The target was the growth inhibitor PemK from Actinomycetes: MPEHRAYPGDYPTMPTVSYAPIDDAQPDPGEVAWAWIAYEDDPTRGKTRPSMIIGRDDAWLLGLPMTSKDHDRDEAQEARENRFWYDIGTGPWDPEGRSSEVRLNRIVRIHPDDVVHRSARIDRAIFDAVITAMRAYY

The starting design was a minibinder of 94 residues: QYELFRRFYRELKKIGDDPEKLLEYVKKNVSEKNLRLIKSAIFFYFLEALGGDEDLLEKVERKTGLDFKKLSKAETAEELIEHLAEYAKKRLAQ

The two are predicted to dock like this:
Amino acid sequence: MPEHRAYPGDYPTMPTVSYAPIDDAQPDPGEVAWAWIAYEDDPTRGKTRPSMIIGRDDAWLLGLPMTSKDHDRDEAQEARENRFWYDIGTGPWDPEGRSSEVRLNRIVRIHPDDVVHRSARIDRAIFDAVITAMRAYY
Amino acid sequence: QYELFRRFYRELKKIGDDPEKLLEYVKKNVSEKNLRLIKSAIFFYFLEALGGDEDLLEKVERKTGLDFKKLSKAETAEELIEHLAEYAKKRLAQ
């Protein structure tokens, strides 16, 4: 948990989205970043998770949380908990070849100083499909 | 690029938990052009040594002196090597 920085909250609306993976020092939209993510039900707690970066809000990165542990999860139970996921398959963001899902209806704020790993770019077609799917919730 | 990243990752996995061999591997293989790929392979090498459980990252940092944020922010091969050398020194002193 970042001890010096309170979490300002999830991003509440559809942001300006871009796909701009640039070979520079910071995570860019279109890439995966591992960083501390507040728990949805207790934002004073959290854990380091991968997120698909989709944009920025001033100094903050905006991302959609990712997971590889959830391929057999009961969709009905997730929907009861107001969690909706999009399966993006496998790719360079997971060298063990685990299939990943992206959370569609939660946009997290990530401070660049909290990034512990900048991972691979997501293919443009997969990125665009996720953005299209998430619009149903915003 | 993806094939190069996967080669780095597989070769690091073969090294196992050996800080001196990790440092030696990185010294021999890192370049300006591959810095981002080899950093990613190093991250997953440590993550998978923890069983892929990110909740243990803080414990590893406390016990070994490894700092994932410093590794992530390394912008040159020299910075990366310096951080890994510090890590190796702390591990060998334990």

The site on PemK combined a patch of strands, carrying W34, T48, V116 and H117, with a proline-containing loop running from G91 to R98. The binder's third helix set F43, F44 and L47 against this surface, its first helix lay along the loop, and its fifth reached the target's D113, D114 and V116. All structures and binding effects described here were computed, and none was measured. Each mutant was made from, and compared with, the best design so far, called the parent.

S40P reduced predicted binding. The parent's serine, in helix 3, had formed a hydrogen bond with target H117, whereas proline only rested against that residue. Nearby, binder R36 lost its contacts with target E31 and R118. Proline lacks both a hydroxyl and a backbone NH, so it may have cost a polar anchor and strained the helix at once.

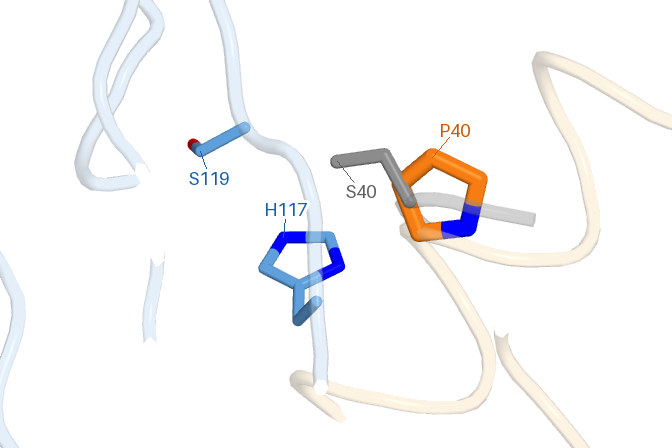
S40P beside H117 and S119, with the old side chain in gray, the new one in orange and target residues in blue. Dashes in these pictures mark polar contacts in a single prediction; the text follows the consensus of the predictions, so the two can differ.

F44R underperformed in silico. Phenylalanine had lain against target P95 and H117. Arginine kept the P95 contact, hydrogen-bonded to the backbone of target W93 and formed a salt bridge with D94, but it left H117 and brought its positive charge close to R98. Binder F68 and K69 also came away from target V116. The new polar bonds apparently did not make up for the repulsion and lost packing.

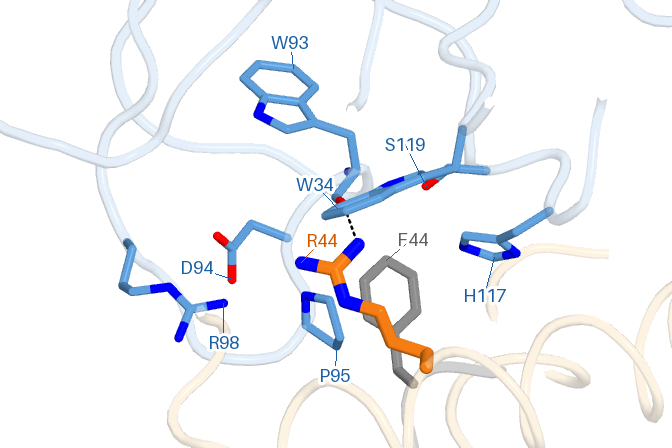
F44R with target W93, D94, P95, R98 and H117.

F43M/F44T was a far poorer predicted binder. Between them, the two phenylalanines had covered target W34, P95 and H117. The mutant could not be placed reliably on the target, so its contacts were unknown. Removing two adjacent rings plausibly took too much from the center of the interface.

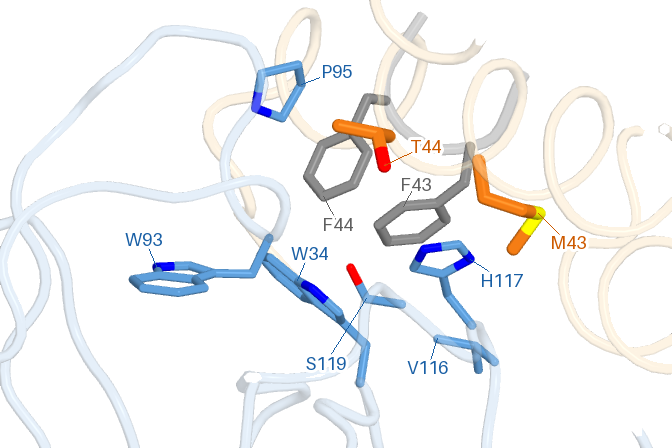
F43M/F44T laid onto the parent's pose, near target W34, P95 and H117.

With F43Y/E54S, predicted binding was reduced. Tyrosine retained the phenylalanine's contacts with target W34 and H117. At position 54, glutamate had touched target W34 and paired with R49, while serine bonded to the T48 backbone instead. Binder E48 also lost its salt bridge to target R98. The missing charge pairs could explain the drop, though a cost from the tyrosine hydroxyl could not be excluded.

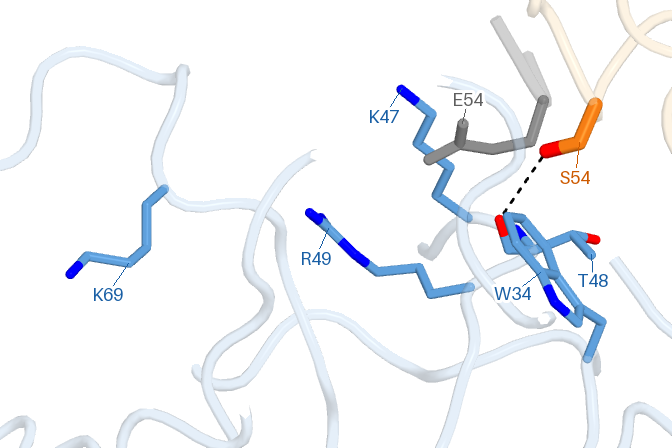
E54S with target W34, K47, T48 and R49.

Y9I made a poorer predicted binder. From helix 1, the tyrosine had spanned target P95 and E96 and hydrogen-bonded to the latter. Isoleucine reached only P95, and binder E48 lost its packing with target E96 and its bridge to R98. This stretch of the loop seemed to suit a long ring with a polar tip.

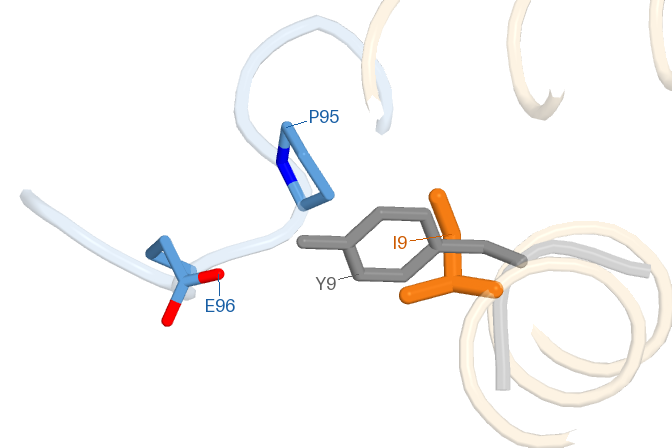
Y9I beside target P95 and E96.

Y2L left predicted binding essentially unchanged. Tyrosine had covered target G91 and P92, and leucine held on to P92 alone. Farther away, binder S72 lost touch with target V116. Some nonpolar cover for the proline appeared to be enough at position 2.

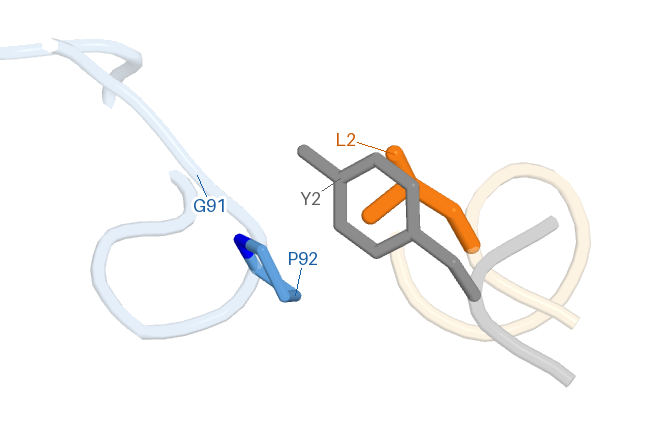
Y2L beside target G91 and P92.

F44H/S72D outperformed the parent in silico. Histidine stayed against target P95 and exchanged the phenylalanine's H117 contact for one with W34. In helix 5, serine had touched only target V116, while aspartate also lay against H117 and hydrogen-bonded to both H117 and the R118 backbone. A carboxylate is a good acceptor for such bonds and may have fastened the helix to the strand, but the two mutations' contributions could not be separated. Both were carried forward.

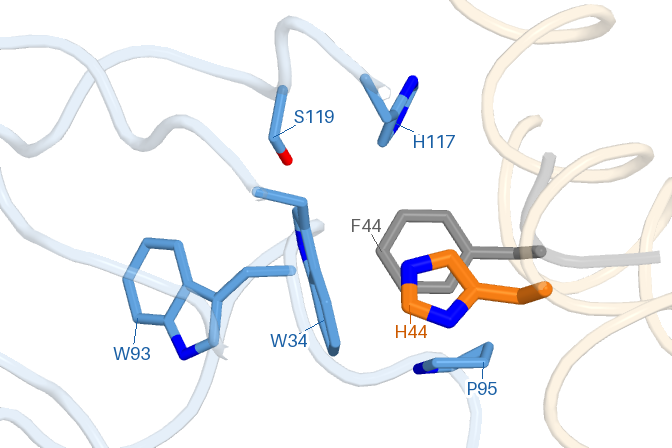
F44H with target W34, W93, P95 and H117.

Predicted binding improved with F5L/D55M, which became the new parent. Leucine met target P92 and P95 as phenylalanine had, and methionine only grazed target K47, like the aspartate before it. Elsewhere, binder R6 gained contact with target P95 and binder L57 with target V116, while binder E54 stopped packing against target K47. The binder may have settled a little differently, through either mutation or both.

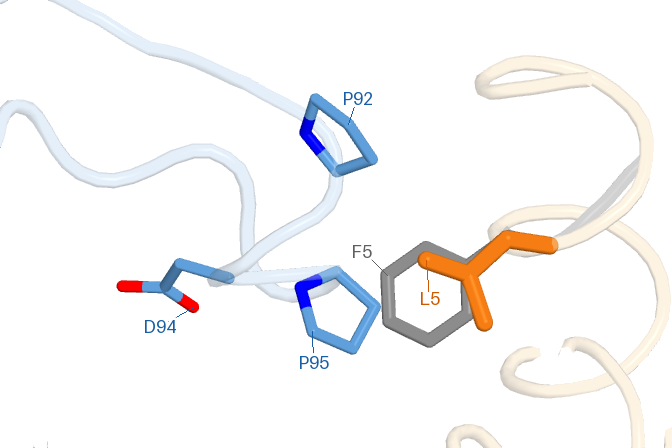
F5L with target P92, D94 and P95.

D72F underperformed in silico. The aspartate's hydrogen bonds to target H117 and the R118 backbone disappeared, and the phenyl ring made only glancing contact with V116 and H117. As a lone mutation, it suggested that hydrogen bonding served this position better than hydrophobic bulk.

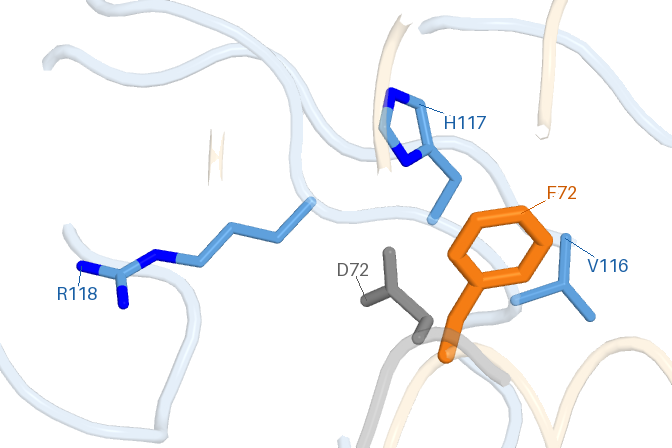
D72F beside target V116, H117 and R118.

L56T/K73R performed on a par with the parent in silico. Threonine gave up the leucine's contact with target K47. Arginine bonded to the backbone of target P112 and V115, where the parent's lysine had no lasting partner. A loss and a gain may have cancelled, or neither may have mattered much, and the pair was not kept.

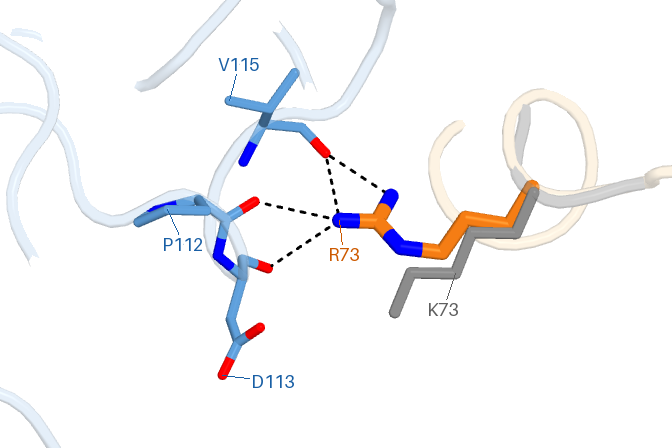
K73R with target P112, D113 and V115.

F43N/K69H sharply reduced predicted binding. Asparagine still touched target H117 and even hydrogen-bonded to it, but the phenylalanine's contact with W34 was gone. Histidine preserved the lysine's bond to the backbone of target D113, while losing the salt bridge to D114 and the packing against V116. Less cover for the tryptophan and a missing charge pair were both plausible causes.

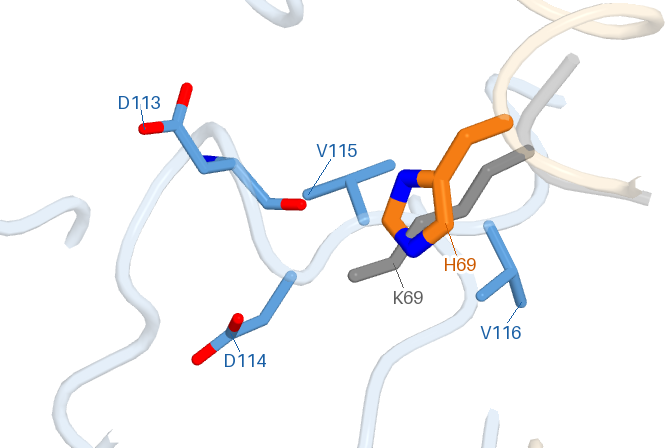
K69H with target D113, D114, V115 and V116.

Y2F made no appreciable difference to predicted binding, and the parent stayed as it was. Phenylalanine lay over target G91 and P92 just as tyrosine had, so the hydroxyl seemed dispensable, in keeping with the earlier leucine result.

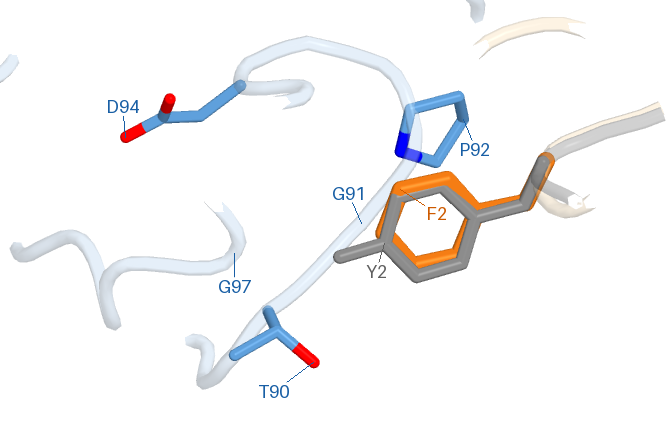
Y2F beside target T90, G91 and P92.

H44F/D72S, which restored two starting residues, was a poorer predicted binder. Phenylalanine still met target W34 and P95, but could not supply the hydrogen bond that histidine made to the W93 backbone in this parent. Serine kept target V116 and lost the bonds to H117 and R118. Since much of the packing survived, the polar contacts were the likely source of the histidine and aspartate pair's advantage.

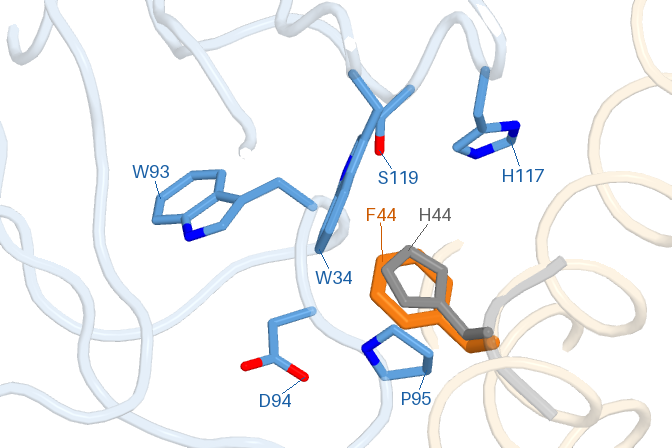
H44F with target W34, W93, P95 and H117.

Predicted binding was about unchanged with L57P/D72S, which was not carried forward. Proline kept the leucine's contact with target T48 and swapped V116 for W34, while serine lost the aspartate's hydrogen bonds. Binder E54 gained a salt bridge to target K47, and binder E58 gained hydrogen bonds to target T48. Proline is often tolerated at the start of a helix, here helix 4, and these new contacts may have offset the loss at position 72.

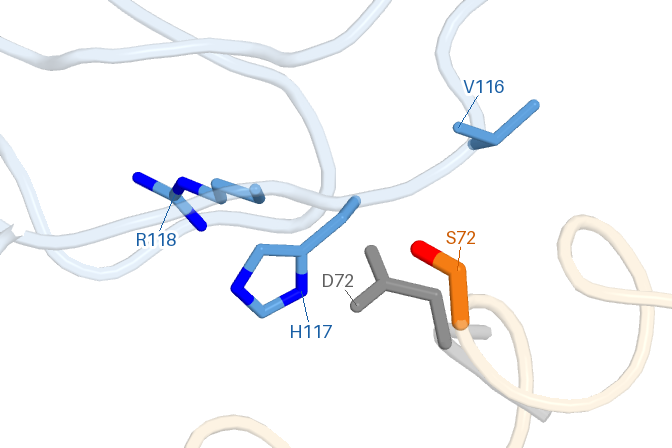
D72S beside target V116, H117 and R118.

H44F/L57Q underperformed by a wide margin in silico. Position 44 lost its bond to the backbone of target W93, and glutamine only brushed target T48 and V116, where leucine had sat snugly. Binder R36 and D72 gained salt bridges, although binder K39 came near the like-charged target R118. A polar amide was probably a poor substitute for leucine's nonpolar surface, but its share of the decline could not be isolated.

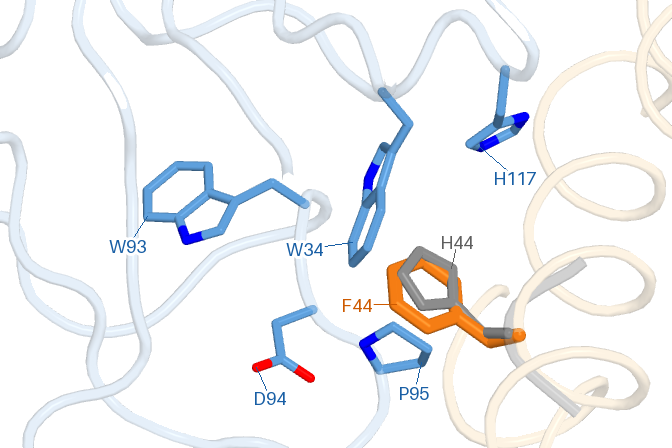
H44F with target W34, W93, D94 and P95.

L5Y/L47M greatly reduced predicted binding. Tyrosine kept the contacts with target P92 and P95 and added a hydrogen bond to the P92 backbone. Methionine, however, failed to maintain the leucine's hold on target W34, and binder K69 lost its bridge to target D114. Uncovering W34 was one possible cause, and crowding by the larger ring at position 5 was another.

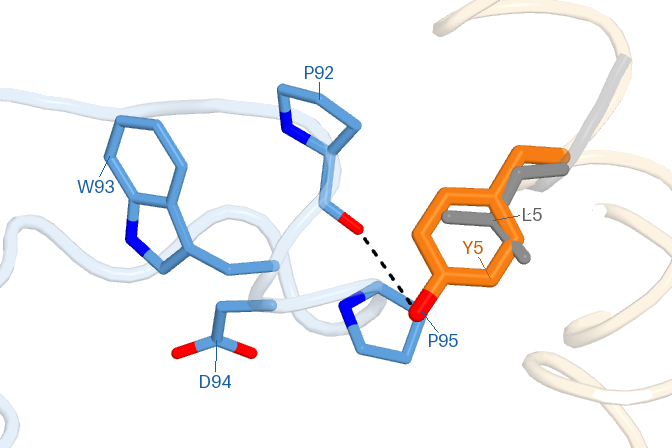
L5Y with target P92, W93, D94 and P95.

L57Y gave a poorer predicted binder. Tyrosine touched target T48 and V116 just as leucine had, so the contacts did not explain the result.

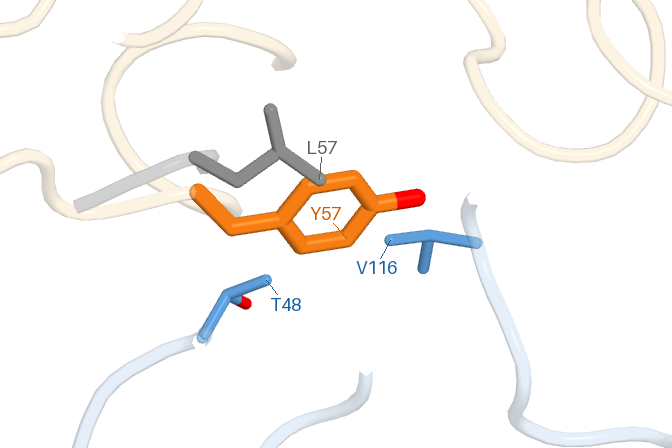
L57Y beside target T48 and V116.

For L56N/D72S, predicted binding was reduced. Asparagine let go of target K47, serine lost the bonds to target H117 and R118, and binder H44 no longer bonded to the backbone of target W93. Similar losses at positions 56 and 72 had been tolerated separately in mutants that also gained contacts. Here nothing new appeared to compensate.

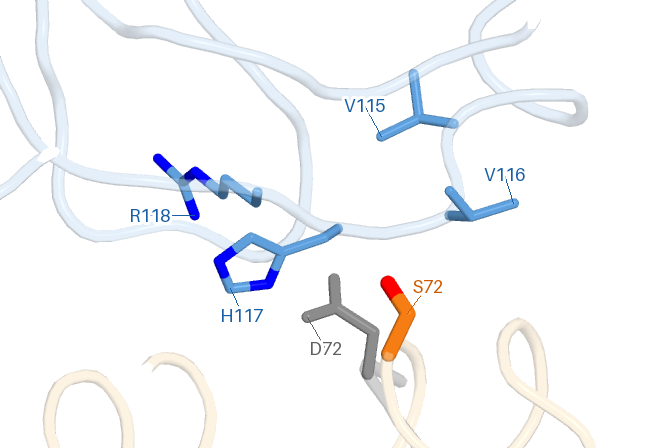
D72S with target V115, V116, H117 and R118.

T64Y outperformed the parent in silico and was kept. Neither threonine nor tyrosine at this helix 4 position made lasting contact with the target. Binder H44 even lost its bond to target W93, and binder K69 its bridge to target D114. The contacts therefore did not account for the gain, which may have arisen within the binder's own fold.

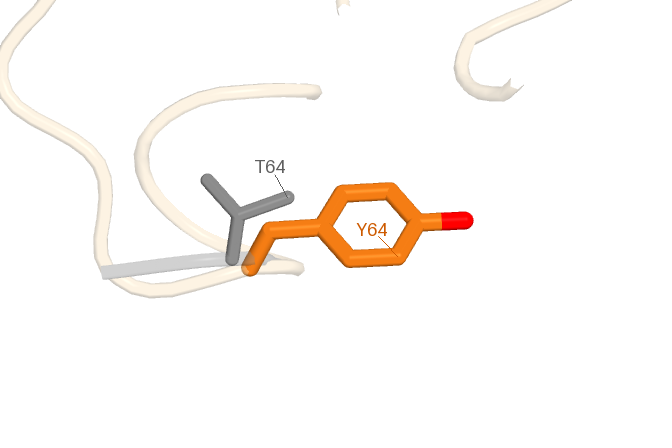
T64Y, with no target residue close enough to be drawn.

The best design overall carried F5L/F44H/D55M/T64Y/S72D and was a far better predicted binder than the start, with a confidently modelled interface. Its sequence was: QYELLRRFYRELKKIGDDPEKLLEYVKKNVSEKNLRLIKSAIFHYFLEALGGDEMLLEKVERKYGLDFKKLDKAETAEELIEHLAEYAKKRLAQ

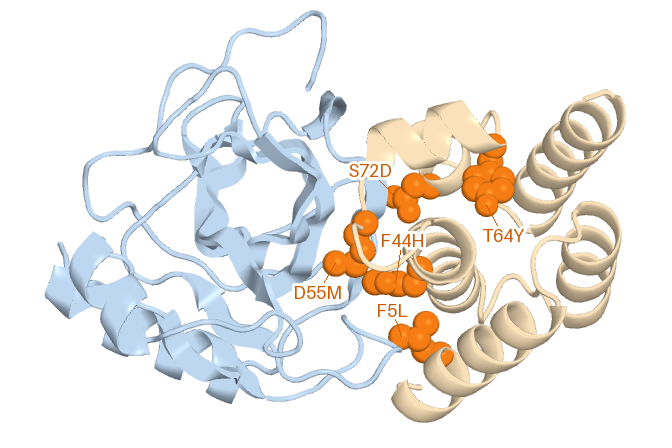
The final complex, with the target in pale blue, the binder in pale orange and side chains that differ from the start as orange spheres.

Taken together, the predictions favored a binder that covered PemK's W34, P95 and H117 from helix 3, with phenylalanine at 43, histidine at 44 and leucine at 47. Every large drop involved one of these positions, although always in a double mutant. Around that center, the favored side chains were leucine at 5 for the target's loop prolines and leucine at 57 for its T48 and V116. Position 2 accepted tyrosine, phenylalanine or leucine about equally.

The predictions also favored well-placed polar groups: serine at 40 for target H117, tyrosine at 9 for target E96, and aspartate at 72, in combination with H44, for target H117 and the R118 backbone. Lysine remained at 69, beside the target's acidic D113 and D114. The substitutions to avoid were proline at 40, arginine at 44, isoleucine at 9, and bulky rings at 57 or 72. An extra hydrogen bond or salt bridge generally did not rescue predicted binding when central packing was lost along with it.